Review of a minibinder against a Spirulina nucleotidyltransferase family protein

The target was a nucleotidyltransferase family protein from Spirulina, possibly a single domain of it. Its sequence: MINRTPHCLEIRPGLAIERDRLATLCQQWQIIKLELFGSVLRDDFHPTSDIDILATFHPTARITFFDLDQIESQLSPLLHNRPIDLTTRRAIEQSHNPIHRAAILNHTRLIYSL

The site combined helix, strand and loop residues and was engaged by a helical minibinder of 65 residues. The starting binder: RSAEYDRLMRELREIFARYPGDDYARQELLRIYKKVKASGGSPESLAEFRELDERYMREYDEKYR

Co-folded model of the target and the binder:
């Protein structure tokens, strides 16, 4: 039954996420999409690097900055206790730096969606 | 309260004035909060962050109503 979808999503050798645990966390926080970006997707990723994550929330979600800090703390154990830098997709879309905005939004990897 | 704290809070309030209700403002609030927390935040500093968070949520609601 469950063997059609792997229990874990392998991001890279030595770094994987348990799909059910990730989904439970996202549902708790009304996250409808999570994407990886930054060095975790590149060859310059180090064992000590932060993991950059882009979150999209349900339009009705009311997320405080305290909630974002808590979400980072809850994601870290699912990602081998790596430090997490959580950014919302809307925050990047609202950046006035169009080169930075494009560099992020065009180079993401989806790891969760409703 | 240190001079660094005062500088960071001034920077943050300038960002809020320029980008009211934007997710960017909330991202900067989180970034600066994490810096202050790592330096041993105080109850007084937490109250200032709570105030700014409440302001953000009001401005967000006005922007997206």
């Amino acid at each position: 039954m469950i063997n059609r979808t792997p229990h874990c999503l392998e991001i890279r050798p030595g770094l994987a996420i348990e799909r059910d645990r990730l989904a439970t966390l996202c549902q708790q926080w009304q996250i409808i999409k999570l994407e990886l970006f930054g060095s975790v997707l590149r060859d310059d990723f180090h064992p000590t690097s932060d993991i950059d994550i882009l979150a999209t929330f349900h339009p009705t979600a009311r997320i405080t900055f305290f909630d974002l800090d808590q979400i980072e703390s809850q994601l870290s154990p699912l990602l081998h206790n790596r430090p997490i830098d959580l950014t919302t997709r809307r925050a990047i879309e609202q950046s006035h730096n169009p080169i930075h905005r494009a560099a992020i939004l065009n180079h993401t990897r989806l790891i969760y969606s409703l | 309260r240190s001079a660094e704290y005062d500088r960071l809070m001034r920077e943050l309030r300038e960002i809020f004035a320029r980008y009211p209700g934007d997710d960017y403002a909330r991202q900067e609030l989180l970034r600066i909060y994490k810096k202050v927390k790592a330096s041993g935040g105080s109850p007084e500093s937490l109250a200032e962050f709570r105030e700014l968070d409440e302001r953000y949520m009001r401005e967000y609601d006005e922007k997206y109503r």

Binder helices 2 and 3 lay against the target from R62 to E72, a stretch that includes F65 and F66, and from L86 to Q94. All structures and outcomes here were computed, and none was measured in an assay. Each trial made one or more replacements in the baseline, the best binder up to that point.

1. R26→K replaced an arginine that hydrogen-bonded to the backbone of target I63 and lay against I63, T64, F65 and L68. Relative to the baseline, predicted binding deteriorated sharply. Lysine kept the hydrogen bond but packed only against target L68, and binder L30 lost target F65. The broad guanidinium group probably supplied packing that lysine could not match in this design.

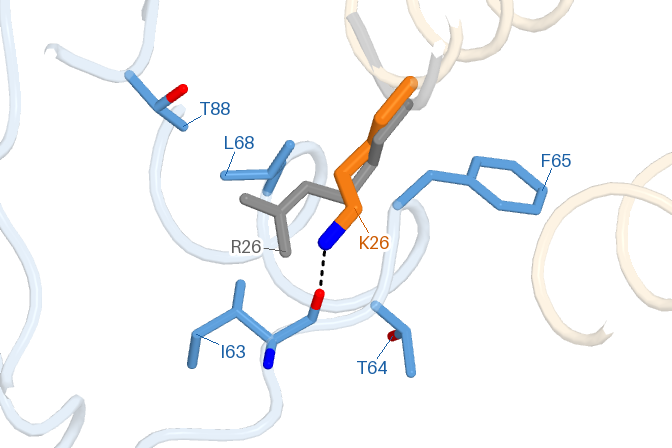
R26→K beside target I63, T64, F65 and L68, with the old side chain gray, the new one orange and target residues blue. Throughout, dashed lines are the polar contacts of just the one model drawn; the discussion ignores those that don't recur across predictions.

2. D22→A + K34→S + D53→S changed residues that, respectively, grazed target Q94, formed a salt bridge with E72, and rested against T64 and F65 while bonding to the F65 backbone. This binder was predicted to hold the target far more loosely. S34 made no steady contact, S53 retained only packing with target F65, and binder D23 lost its bond to target T88 while gaining one to Q94. Lost polar contacts may explain the result, though no single replacement could be blamed.

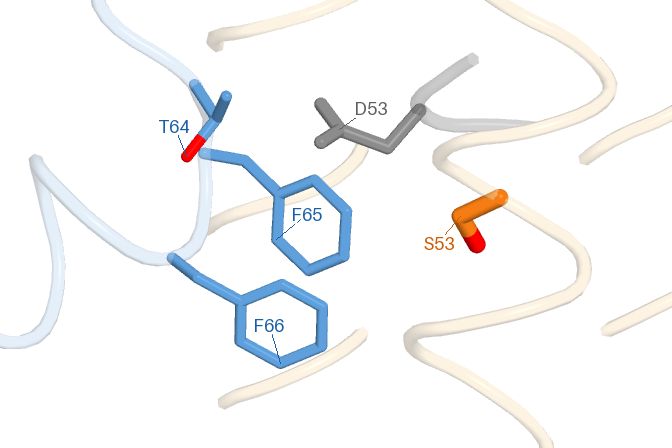
D53→S beside target T64, F65 and F66.

3. L29→H + F49→L + Y64→R altered two residues lying against target F65 and a tyrosine hydrogen-bonded to target Q94. With these replacements, the complex was expected to be much less stable. The binder could not be placed reliably, so its new contacts were unknown. A polar histidine and a smaller leucine may have spoiled the hydrophobic surface around target F65.

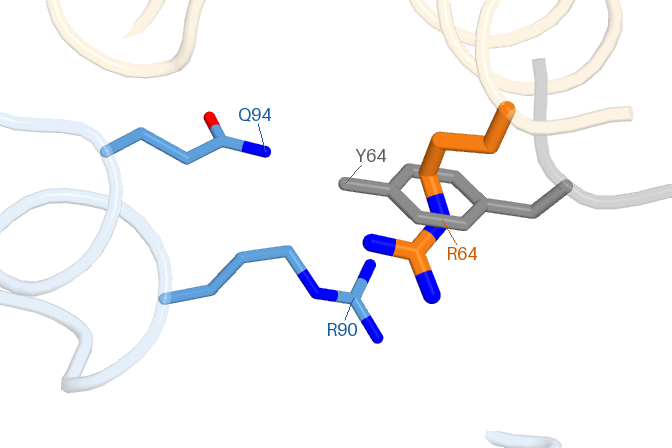
Y64→R beside target R90 and Q94.

4. D23→E + R50→M changed an aspartate that bonded to target T88 and formed a salt bridge with R90, along with an arginine that skimmed target F66. The computed verdict was greatly reduced binding. M50 packed against target F66, and E23 kept the T88 bond but lost the salt bridge. Binder R26 and L30 also lost target L68 and D69, respectively. The extra methylene probably put the carboxylate out of position.

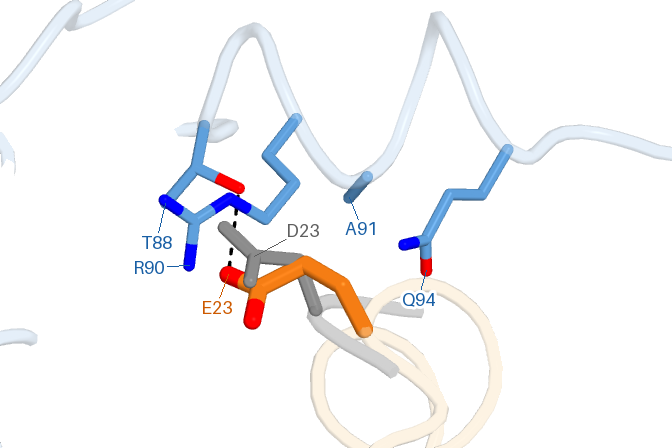
D23→E beside target T88, R90, A91 and Q94.

5. L29→M + D61→N + Y64→W involved the binder's packing against target F65, its salt bridge with R62 and its hydrogen bond to Q94. Compared with the baseline, the variant showed a large loss of predicted affinity. No dependable arrangement of the complex emerged. Neutralizing the partner of target R62 and enlarging the aromatic ring were both plausible causes.

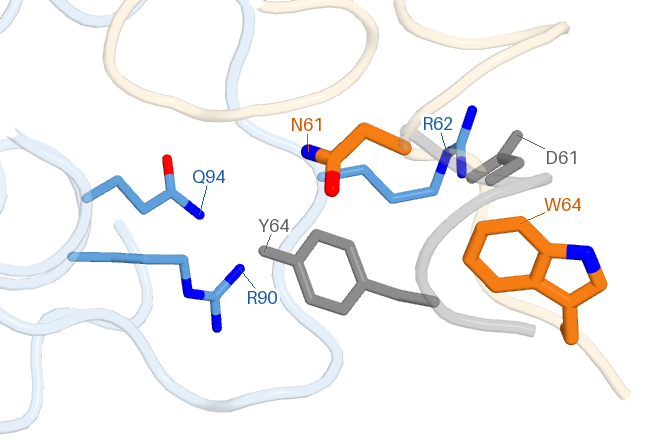
Y64→W + D61→N, laid onto the earlier design's pose, beside target R62, R90 and Q94.

6. Y64→N changed only the tyrosine that hydrogen-bonded to target Q94. The modelled outcome against the baseline was a loss. Asparagine lacked that bond and merely brushed target R90, while binder R26 lost target T64. Although an amide can form hydrogen bonds, this one apparently lacked the reach of tyrosine.

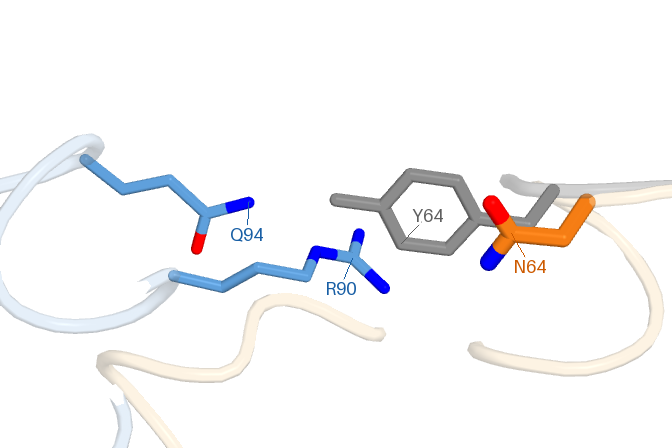
Y64→N beside target R90 and Q94.

7. Y33→F + R50→H replaced a tyrosine resting against target F65 and F66 and an arginine at the fringe of F66. Predicted binding deteriorated. F33 kept both ring contacts and added target D69, H50 packed against target F66, and binder R26 lost target T64. These contacts did not clearly explain the decline.

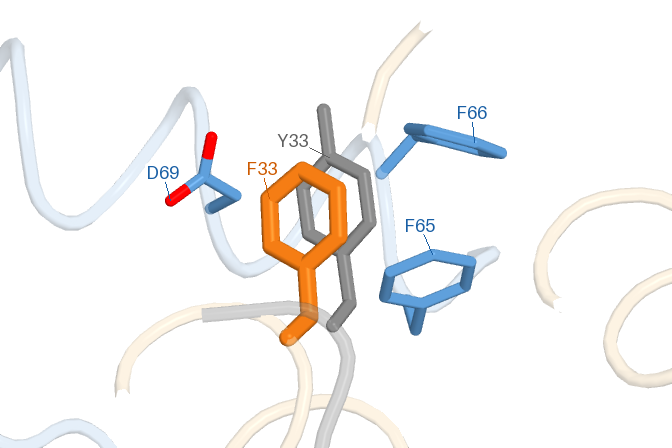
Y33→F beside target F65, F66 and D69.

8. Y19→K + D61→W replaced a loop tyrosine hydrogen-bonded to target H96 and the aspartate paired with target R62. The variant was predicted to bind far more loosely, leaving the starting design as the baseline. Its position on the target was uncertain. Tryptophan cannot form a salt bridge, and the added positive charge may have been unwelcome at a site bearing target R62 and R90.

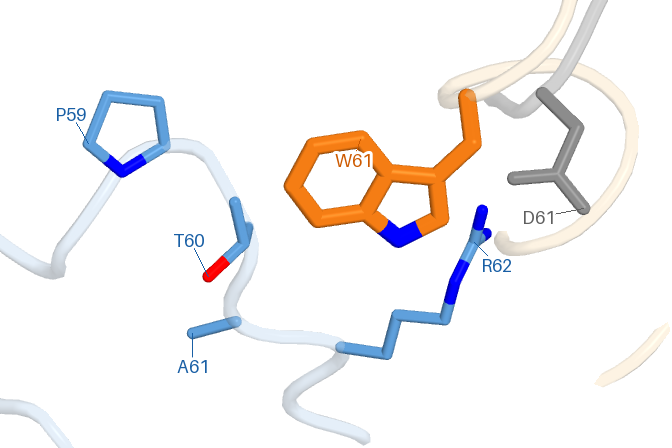
D61→W beside target P59, T60, A61 and R62.

9. D53→N replaced the helix 3 aspartate that lay against target T64 and F65 and bonded to the F65 backbone. With this replacement, the complex was expected to be more stable, and the variant became the baseline. Asparagine lost the hydrogen bond but extended its packing to target F66. A neutral amide of similar size probably cost less to bury beside two phenyl rings than a carboxylate did.

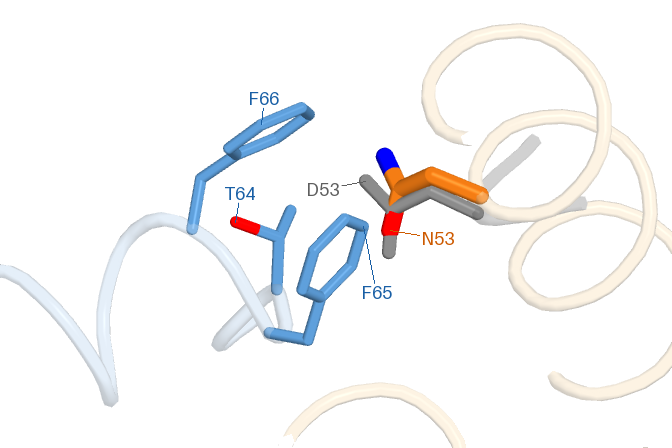
D53→N beside target T64, F65 and F66.

10. F16→L + D22→S changed a helix 1 residue with no lasting target contact and a loop residue that now rested against target Q94. The computed verdict was improved binding, and both were carried forward. Neither new residue touched the target steadily, and binder Y19, D23 and Q27 lost contacts with target H96, Q94 and A91, respectively. The contacts did not explain the gain, which may have arisen within the binder's own fold.

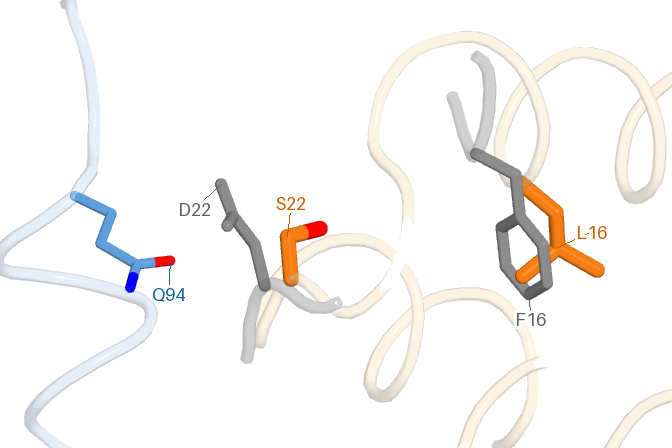
D22→S + F16→L, shown with target Q94.

11. L29→I + F49→A changed two residues that met target F65 from helices 2 and 3. In comparison with the baseline, predicted affinity fell steeply. The model gave no trustworthy placement. Removing a ring and adding a β-branched side chain probably disrupted the seat for target F65, in keeping with trial 3, although neither position was tested alone.

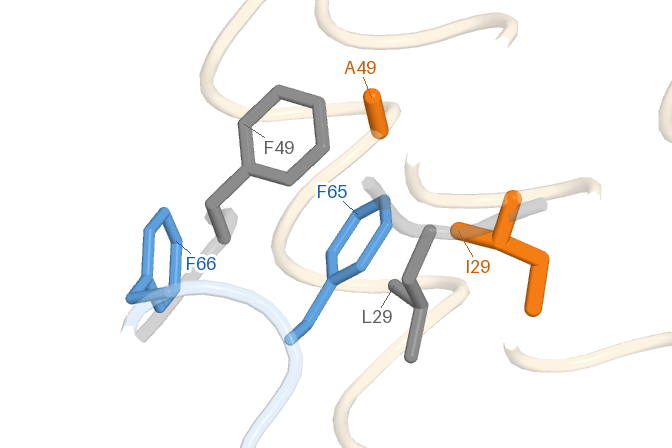
L29→I + F49→A beside target F65 and F66.

12. D23→Q changed only the aspartate that bonded to target T88, lay against R90 and A91, and paired with the charge of R90. The predicted outcome was a large loss. Glutamine kept the T88 bond, and the binder gained contacts with target Q94 and H96, but the salt bridge disappeared. Together with trial 4, this suggested that the position needed both a negative charge and a short side chain.

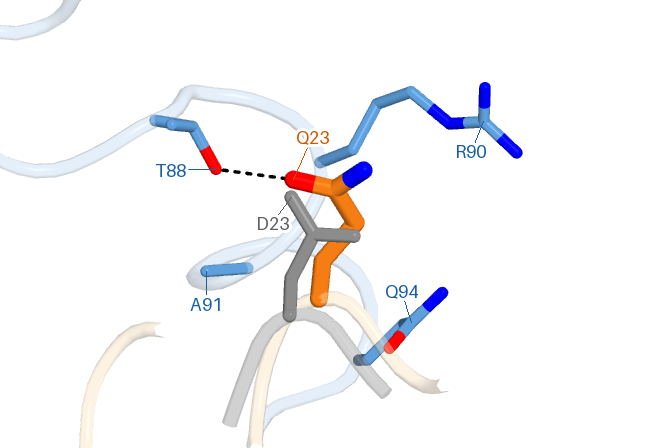
D23→Q beside target T88, R90, A91 and Q94.

13. K34→I + Y60→Q replaced the lysine paired with target E72 and a tyrosine then in marginal contact with target A61 and R90. Modelled binding deteriorated relative to the baseline. I34 only grazed target D69 and E72, Q60 did the same at target R62 and I63, and binder M57 lost target R62. The missing salt bridge was a likely contributor, despite new backbone bonds to target Q94.

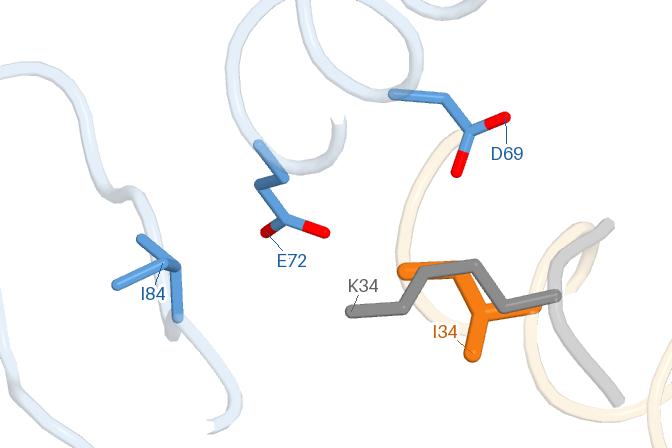
K34→I beside target D69, E72 and I84.

14. K34→E + Y60→E changed the same partner of target E72 and the same lightly engaged tyrosine. This binder was predicted to hold the target much more loosely. Its contacts could not be assigned with confidence. E34 would have faced target D69 and E72, so charge repulsion may explain why the loss exceeded that of trial 13.

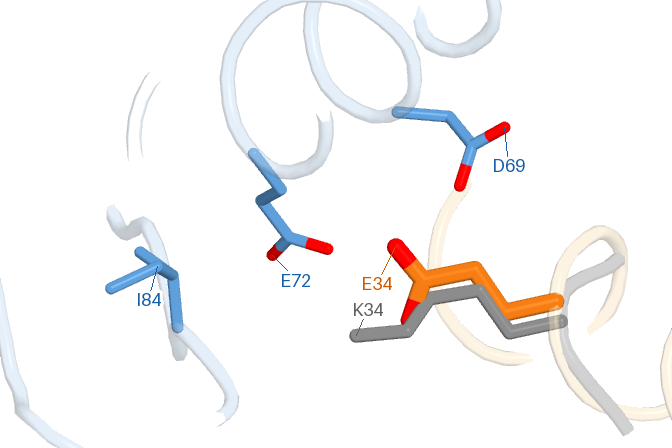
K34→E, laid onto the earlier design's pose, beside target D69, E72 and I84.

15. R26→K + I32→T + K63→R changed an arginine that bonded to the target I63 backbone, lay against T64, F65 and L68, and now sat near positively charged R90. Binder I32 and K63 had no steady target contact. With all three replacements, the complex was expected to be more stable, and the variant became the baseline. K26 kept the bond and the packing with target F65 and L68 without crowding R90. Binder R63 brushed target Q94, D23 regained its backbone bond to that residue, and Q27 added a bond to the target T88 backbone. Reduced repulsion may have helped, but R26→K alone had fared badly in trial 1, so its companions or the earlier replacements probably mattered.

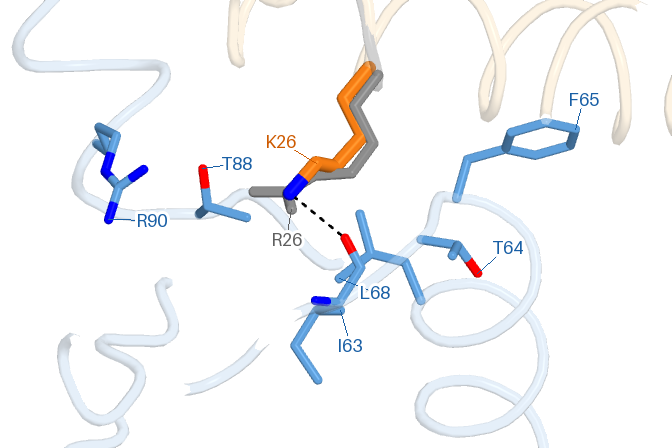
R26→K beside target I63, T64, F65, L68 and R90.

16. Q27→A + Y60→R + Y64→E replaced a glutamine bonded to the backbone of target L86 and T88 and tyrosines bonded to target R90 and Q94, respectively. The computed verdict was greatly reduced binding, and the baseline stood. A27 scarcely reached target A91, R60 lay against target R62, E64 made no steady contact, and binder D23 lost its bond to target T88. Dismantling this hydrogen-bond network was the likely cause, with each replacement's share unknown.

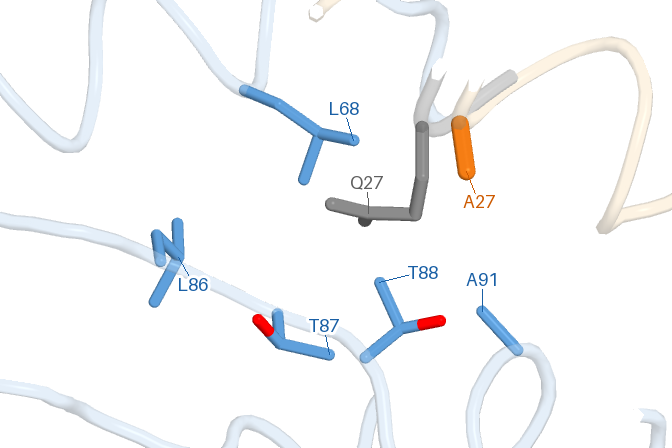
Q27→A beside target L68, L86, T87, T88 and A91.

The best design came from trial 15 and carried F16→L + D22→S + R26→K + I32→T + D53→N + K63→R. It was predicted to bind far better than the starting binder, with a confidently modelled interface. Its sequence: RSAEYDRLMRELREILARYPGSDYAKQELLRTYKKVKASGGSPESLAEFRELNERYMREYDERYR

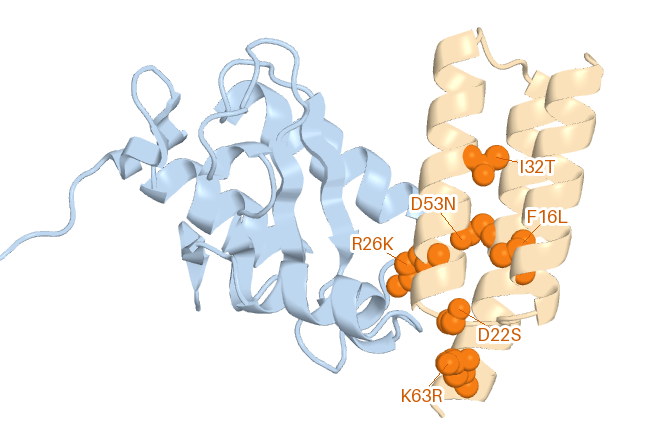
The final complex, with the target pale blue, the binder pale orange and side chains that differ from the start as orange spheres.

The predictions favored a largely hydrophobic seat for target F65 and F66, built from binder L29, Y33, L46 and F49, with neutral asparagine at position 53. Around it, they favored matched charges: binder D23 with target R90, K34 with target E72, and D61 with target R62. Binder K37 paired with target D69 but was never varied. Binder Q27 and a long basic residue at 26 bonded to the target backbone, with the choice of lysine or arginine depending on context, while tyrosines at 60 and 64 reached target R90 and Q94. Single replacements supported D23, N53 and Y64 most directly. The binder changes to avoid, on these predictions, were lengthening or neutralizing D23, shortening Y64 and, on the evidence of combined replacements, shrinking the seat for target F65, truncating Q27 or giving up the charges at 34 and 61.